The target was a thioredoxin domain-containing protein from Mesangiospermae.

Target sequence: MGTCLSKRQHDEEDGEHPVEFAGGNVSLVTTKDIWDQKMSEASREGKIVIANFSATWCGPCRMIAPFFSELSEKYPSLMFLLVDVDELVEFSTSWDIKATPTFFFLKDGQQVDKLVGANKPELQKKVAAAVDSVVPSQK

Starting minibinder sequence: SNMNEAERIEYEKQLHHELLYAYFRNLDNPAIVRMVERGLQELEKSSHAEFRRKVRRVLAVVRKRIAAQ

Computed backbone of the complex, before any changes:
Amino acid sequence: MGTCLSKRQHDEEDGEHPVEFAGGNVSLVTTKDIWDQKMSEASREGKIVIANFSATWCGPCRMIAPFFSELSEKYPSLMFLLVDVDELVEFSTSWDIKATPTFFFLKDGQQVDKLVGANKPELQKKVAAAVDSVVPSQK
Amino acid sequence: SNMNEAERIEYEKQLHHELLYAYFRNLDNPAIVRMVERGLQELEKSSHAEFRRKVRRVLAVVRKRIAAQ
Repeated sequence: MGTCLSKRQHDEEDGEHPVEFAGGNVSLVTTKDIWDQKMSEASREGKIVIANFSATWCGPCRMIAPFFSELSEKYPSLMFLLVDVDELVEFSTSWDIKATPTFFFLKDGQQVDKLVGANKPELQKKVAAAVDSVVPSQK
Repeated sequence: SNMNEAERIEYEKQLHHELLYAYFRNLDNPAIVRMVERGLQELEKSSHAEFRRKVRRVLAVVRKRIAAQ
């Protein structure tokens, strides 16, 4: 498997991979070690984390990804993560994910809000509320 | 069947998605978890190499859960 392949990874399906979803200030989480590192970092900096749990070959995930990236640049006081559920399947089972994308809002490792589905207006609303409700201008 | 290669790959991707969600929704149901394992094992035979890699990763986790039951 690995990289010994002819060119199957470049079939006509570019842009279905989670790496395409990690623009802006979005951090891609593909291992539990990276997740733990990001949680510690956010806690030290007093940031709410917005964790976007996405799957490979998920149309709605791909459609909302540019908006998620845009939000990550607009709200530097928050931390935006993209979690690939296909790479972190066991970890993802602890998050009650029944559809993708699912967005979790976390403060010090505890869920304070959740959005299921690729709903841009609701995502914007919840992101703004998270900023207002925690610490205005804490950085 | 008369599905061409592109149609078969899309069917396999859809089925993988359905199996993944069945797993997430039924973690405490051993019969369904074993059904998910069998479905993923069939998808592991796919001609699409990257798809097989993703299926294998999920399959390994499902098998680990079965062993822990």

Every structure and outcome here reflects a computed prediction of the interface, not a laboratory measurement.

The first round put tryptophan in place of His17 in the binder's first helix and arginine in place of Lys54 in its third. The predicted consequence was weakened binding. His17 had rested against the target's Trp57 and Cys58, while Lys54 had formed salt bridges to the target's Asp84 and Glu87. The variant could not be placed reliably on the target, so its contacts offered no explanation, and the starting design remained the current lead.

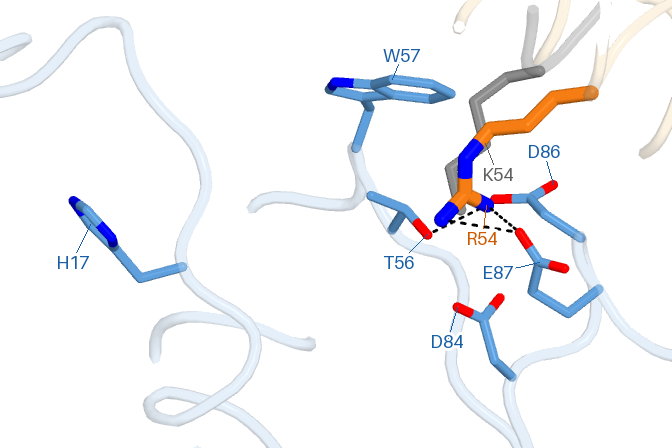
Arginine (orange) in place of Lys54 (gray), with target residues in blue, including Trp57, Asp84, Asp86 and Glu87. Each close-up shows one of several predicted models, with close polar atoms joined by dashes; some don't hold up in repeat predictions, and the text doesn't count them.

Arginine in place of Lys54, this time alone, left the binder about as potent as the current lead in the prediction. Arginine kept both salt bridges, added one to the target's Asp86 and hydrogen-bonded to its Thr56, while binder His16 lost a hydrogen bond to Asp86. The edit was not kept, but it pointed to the bulky tryptophan as the likelier problem in the first round.

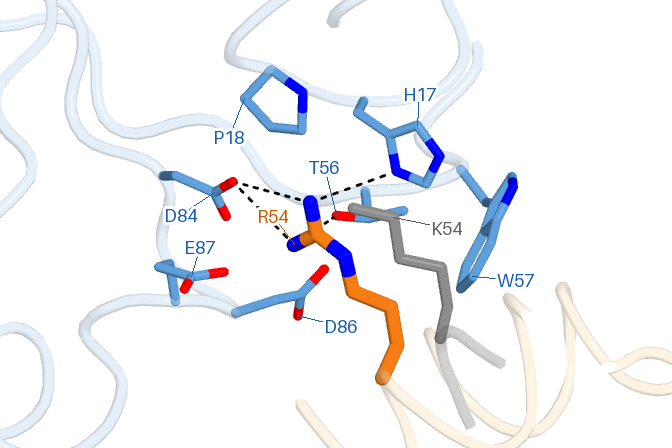
Arginine in place of Lys54, beside the target's Thr56, Trp57, Asp84, Asp86 and Glu87.

Given glycine in place of Lys64, late in the third helix, the binder was expected to bind much as before. The salt bridge to the target's Glu90 disappeared, and glycine made no consistent contact, suggesting that this charge pair contributed little. The current lead kept its lysine.

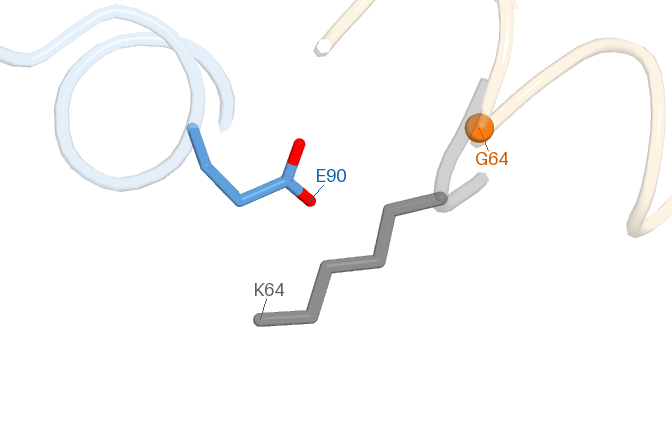
Glycine in place of Lys64, with the target's Glu90.

The variant with phenylalanine in place of Leu27, in the loop after the first helix, showed essentially unchanged predicted binding. Both side chains lay against the target's Thr93, and the larger ring found no additional partner. Leucine stayed.

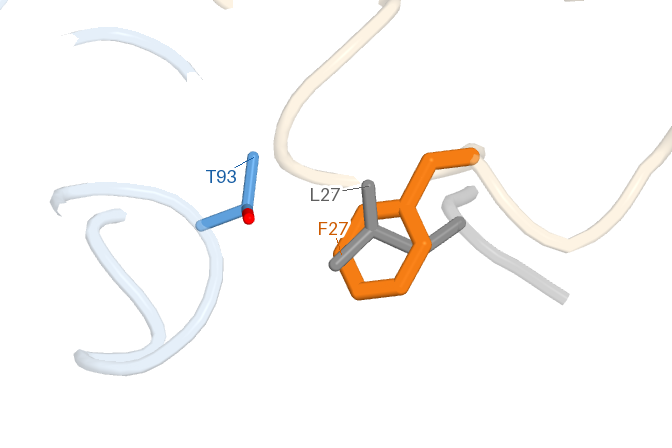
Phenylalanine in place of Leu27, beside the target's Thr93.

For leucine in place of Phe51, in the third helix, the computed verdict was a large improvement. Leucine leaned on the target's Trp57, as phenylalanine had. Elsewhere, binder Arg25 gained contact with target Lys98, and binder Tyr21 lost its hydrogen bond to the backbone of target Thr100. These small changes did not explain so large a gain, though the smaller side chain may have fitted more comfortably beside the tryptophan. This variant became the current lead.

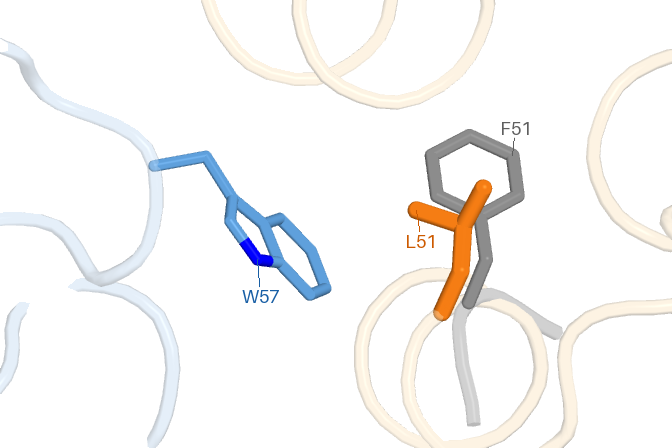
Leucine in place of Phe51, beside the target's Trp57.

With tyrosine in place of Leu20, in the first helix, the binder was expected to bind far more weakly than the current lead. Leucine had only grazed the target's Val85 and Asp86, yet the tyrosine variant had no dependable bound arrangement. Light contact apparently did not mean there was room for a rigid aromatic ring, and the edit was dropped.

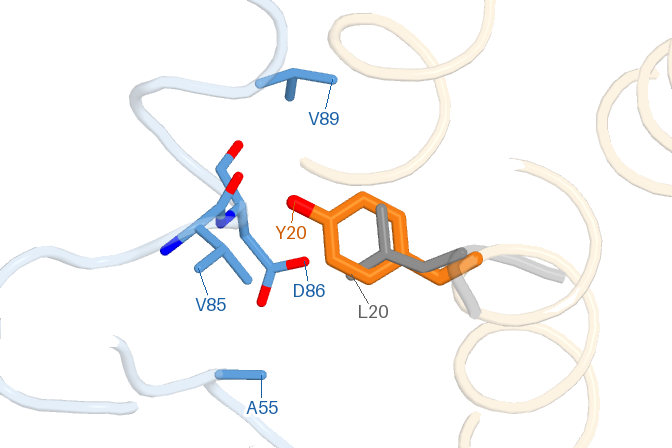
Tyrosine in place of Leu20, with the target's Ala55, Val85, Asp86 and Val89.

The next round put tyrosine in place of Phe24 and aspartate in place of Arg25, both late in the first helix. The predicted consequence was greatly weakened binding. Phe24 had nestled among the target's Val85, Ser92, Thr93 and Ile97, and Arg25 had hydrogen-bonded to the backbone of target Lys98. No trustworthy complex emerged for the variant. Burying a hydroxyl or losing the arginine's hydrogen bond could each have been costly, but the round could not separate them, and neither edit was kept.

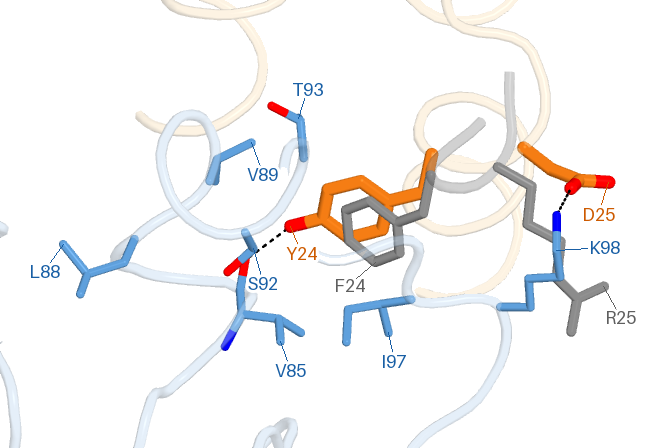
Tyrosine in place of Phe24 and aspartate in place of Arg25, with the target's Val85, Ser92, Thr93, Ile97 and Lys98.

Tryptophan in place of Lys13 and glutamate in place of Arg25, both in the first helix, were predicted to render the binder less potent than the current lead. Tryptophan touched the target's Trp57 as lysine had, while glutamate still touched target Lys98 but lost the backbone hydrogen bond. The binder shifted, its His16 and Leu51 leaving Trp57 and its Lys54 losing a hydrogen bond to target Thr56. An acid at position 25 had now featured in two setbacks, though never alone. Both edits were discarded.

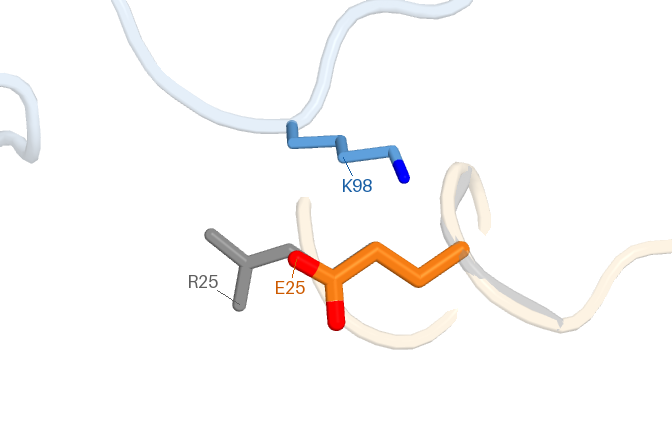
Glutamate in place of Arg25, near the target's Lys98, with the old binder laid onto the new pose.

Given phenylalanine in place of Leu20 and arginine in place of Lys64, the binder was expected to bind far worse. Arginine preserved the salt bridge to the target's Glu90. Phenylalanine pressed against the target's Val85, Asp86 and Val89, but these lost their respective contacts with binder Phe24, His16 and Val58. The ring seemed to crowd out its neighbours, which fitted the earlier result with tyrosine. The current lead was unchanged.

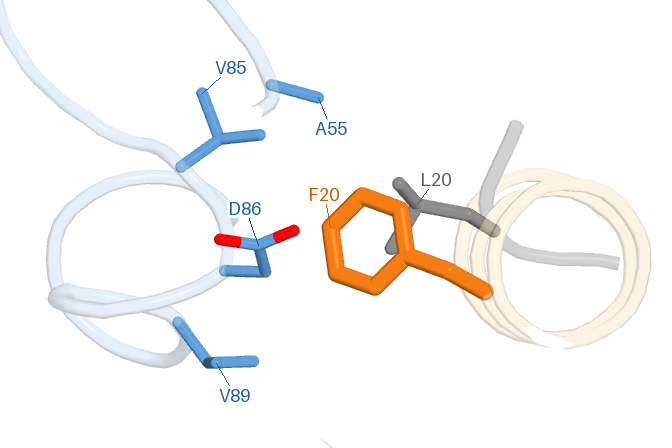
Phenylalanine in place of Leu20, with the target's Ala55, Val85, Asp86 and Val89.

The variant with methionine in place of Lys54 showed much poorer predicted binding. Methionine still lay against the target's Trp57 and Asp86, but the salt bridges to Asp84 and Glu87 and the hydrogen bond to Thr56 were gone, and the binder moved. Since arginine had been tolerated, this acidic patch appeared to need a positive charge as well as a long side chain. Lysine stayed.

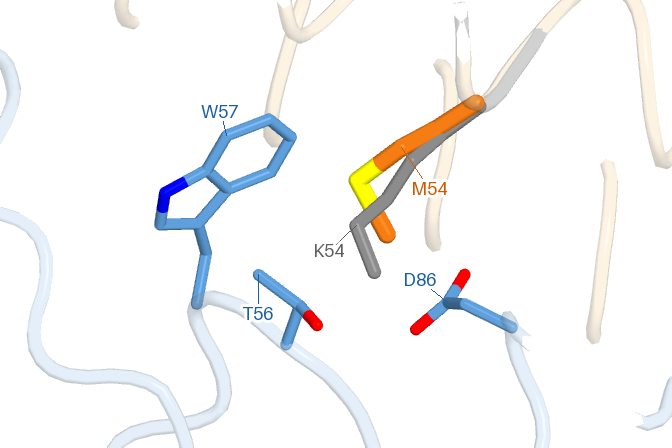
Methionine in place of Lys54, near the target's Thr56, Trp57 and Asp86, with the old binder laid onto the new pose.

For aspartate in place of His17 and leucine in place of Glu50, in the first and third helices, the computed verdict was a neutral change. Where histidine had touched the target's Cys58, aspartate hydrogen-bonded to that residue's backbone and touched Trp57, but sat near the like-charged Asp86. Leucine kept Glu50's contact with target Trp57, added one with Glu16 and removed a negative charge near Glu87. Gains and costs may have cancelled, and neither edit was carried forward.

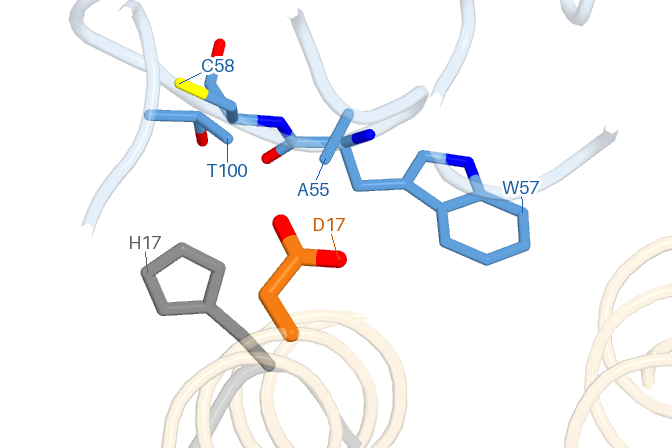
Aspartate in place of His17, with the target's Ala55, Trp57, Cys58 and Thr100.

With arginine in place of Val61, in the third helix, the binder was expected to bind far more weakly than the current lead. Arginine kept valine's contacts with the target's Val89 and Glu90 and took over the Glu90 salt bridge from binder Lys64. Lys64's bridge had seemed dispensable, so the exchange did not explain the drop. A long, charged side chain may simply have suited the nonpolar Val89 less well than a compact one. Valine was retained.

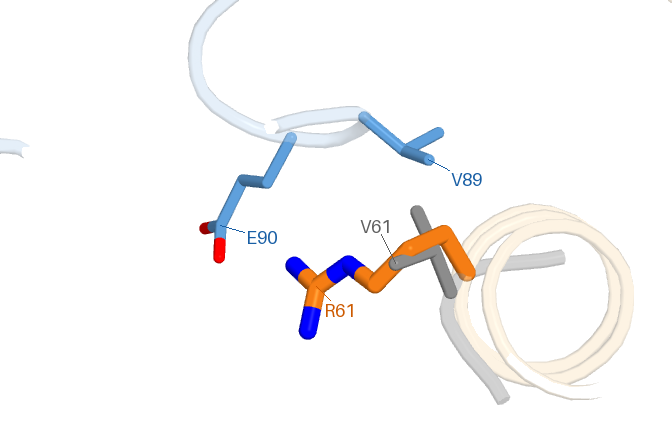
Arginine in place of Val61, beside the target's Val89 and Glu90.

Another round put phenylalanine in place of Tyr23 in the first helix and lysine in place of Arg57 in the third. The predicted consequence was strengthened binding. Tyrosine had only brushed the target's Val89 and Thr93, whereas phenylalanine settled onto Thr93. Lysine kept the salt bridge to target Glu87 but lost arginine's hydrogen bond to its backbone. Binder Leu20 and Lys64 also gained packing against target Asp86 and Glu90, respectively. The helices may have seated more closely, though neither edit could be credited alone. Both entered the current lead.

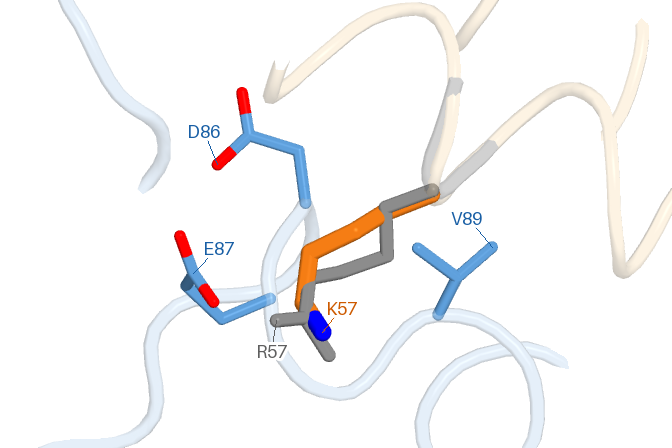
Lysine in place of Arg57, near the target's Asp86, Glu87 and Val89, with the old binder laid onto the new pose.

Methionine in place of Tyr21, in the first helix, was predicted to render the binder more potent than the current lead. Methionine covered the target's Ala99 and Thr100 as tyrosine had, without the hydrogen bond to Thr100. Binder Leu20 gained contact with target Val85, while binder Lys54 lost a salt bridge to target Asp86 and its packing against Glu87. A flexible, nonpolar fit seemed to matter more here than the hydrogen bond, and the edit was carried forward.

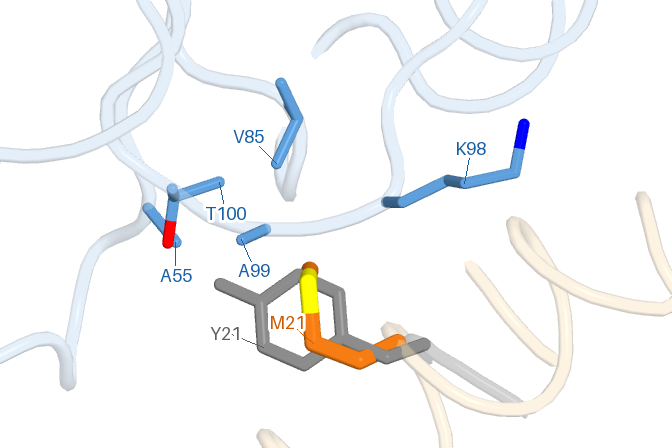
Methionine in place of Tyr21, with the target's Val85, Lys98, Ala99 and Thr100.

Given arginine in place of Lys13, the binder was expected to bind about as well as before. Both long, positively charged side chains lay along the target's Trp57, and no other contact changed. The current lead kept lysine.

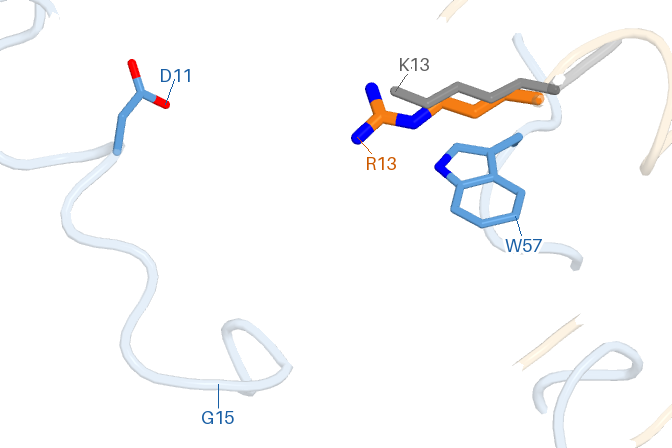
Arginine in place of Lys13, with the target's Asp11, Gly15 and Trp57.

The variant with arginine in place of Lys64, now as a single edit, showed essentially unchanged predicted binding. Arginine held the salt bridge to the target's Glu90 but lost lysine's packing against it, and was not adopted. Although tested on a later design, this tolerance further implicated phenylalanine at position 20 in the round that had paired them.

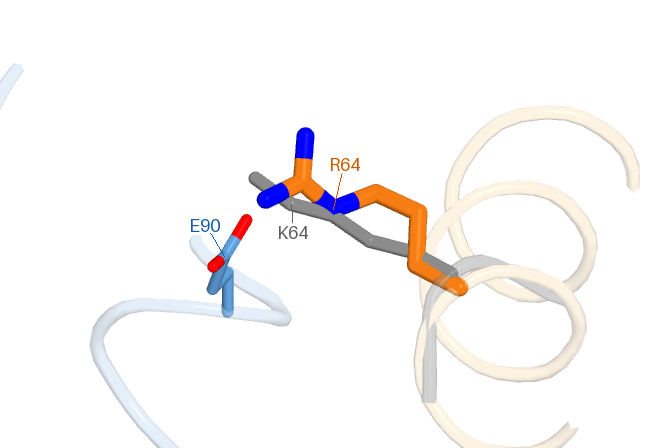
Arginine in place of Lys64, beside the target's Glu90.

The best design overall carried methionine in place of Tyr21, phenylalanine in place of Tyr23, leucine in place of Phe51 and lysine in place of Arg57. It ranked far above the starting design, with a confidently predicted interface.

Final sequence: SNMNEAERIEYEKQLHHELLMAFFRNLDNPAIVRMVERGLQELEKSSHAELRRKVRKVLAVVRKRIAAQ

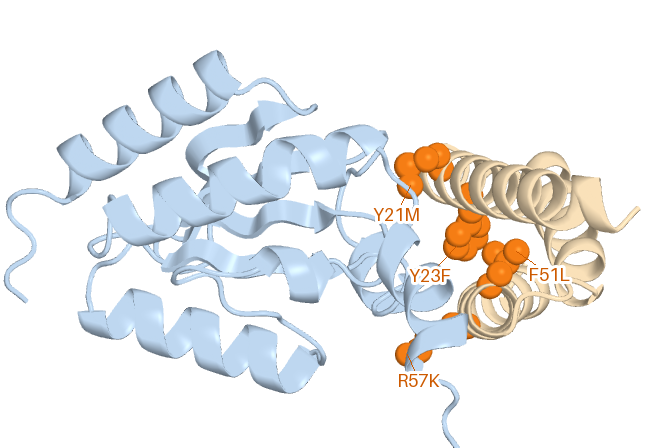
The whole final complex, with the target pale blue, the binder pale orange and the side chains that differ from the start as orange spheres.

Taken together, the predictions favored a binder that met this target with two helices, combining well-fitted nonpolar side chains with a positive charge at the acidic patch. That charge belonged at binder position 54, as lysine or arginine facing the target's Asp84 and Glu87, with binder Arg53 and Lys57 also pairing with Glu87. Around the target's Trp57, which binder Lys13 and His16 also touched, leucine was strongly preferred to phenylalanine at position 51.

Along the rest of the interface, the predictions favored Leu20 against the target's Val85 and Asp86, Met21 against its Ala99 and Thr100, and a compact Val61 against its Val89. Binder Phe23 and Lys57 were favored as a pair. Phe24, set among the target's Val85, Ser92, Thr93 and Ile97, and Arg25, bonded to the backbone of target Lys98, looked worth keeping, although neither was edited alone. Binder positions 27 and 64 tolerated the single edits tried, and position 13 accepted arginine.

The predictions argued against aromatic rings at binder position 20, loss of the charge at 54 and arginine at 61. With less certainty, because the edits came in pairs, they also disfavored tryptophan at 13 or 17, tyrosine at 24 and an acid at 25. An extra salt bridge or hydrogen bond did not by itself bring better predicted binding.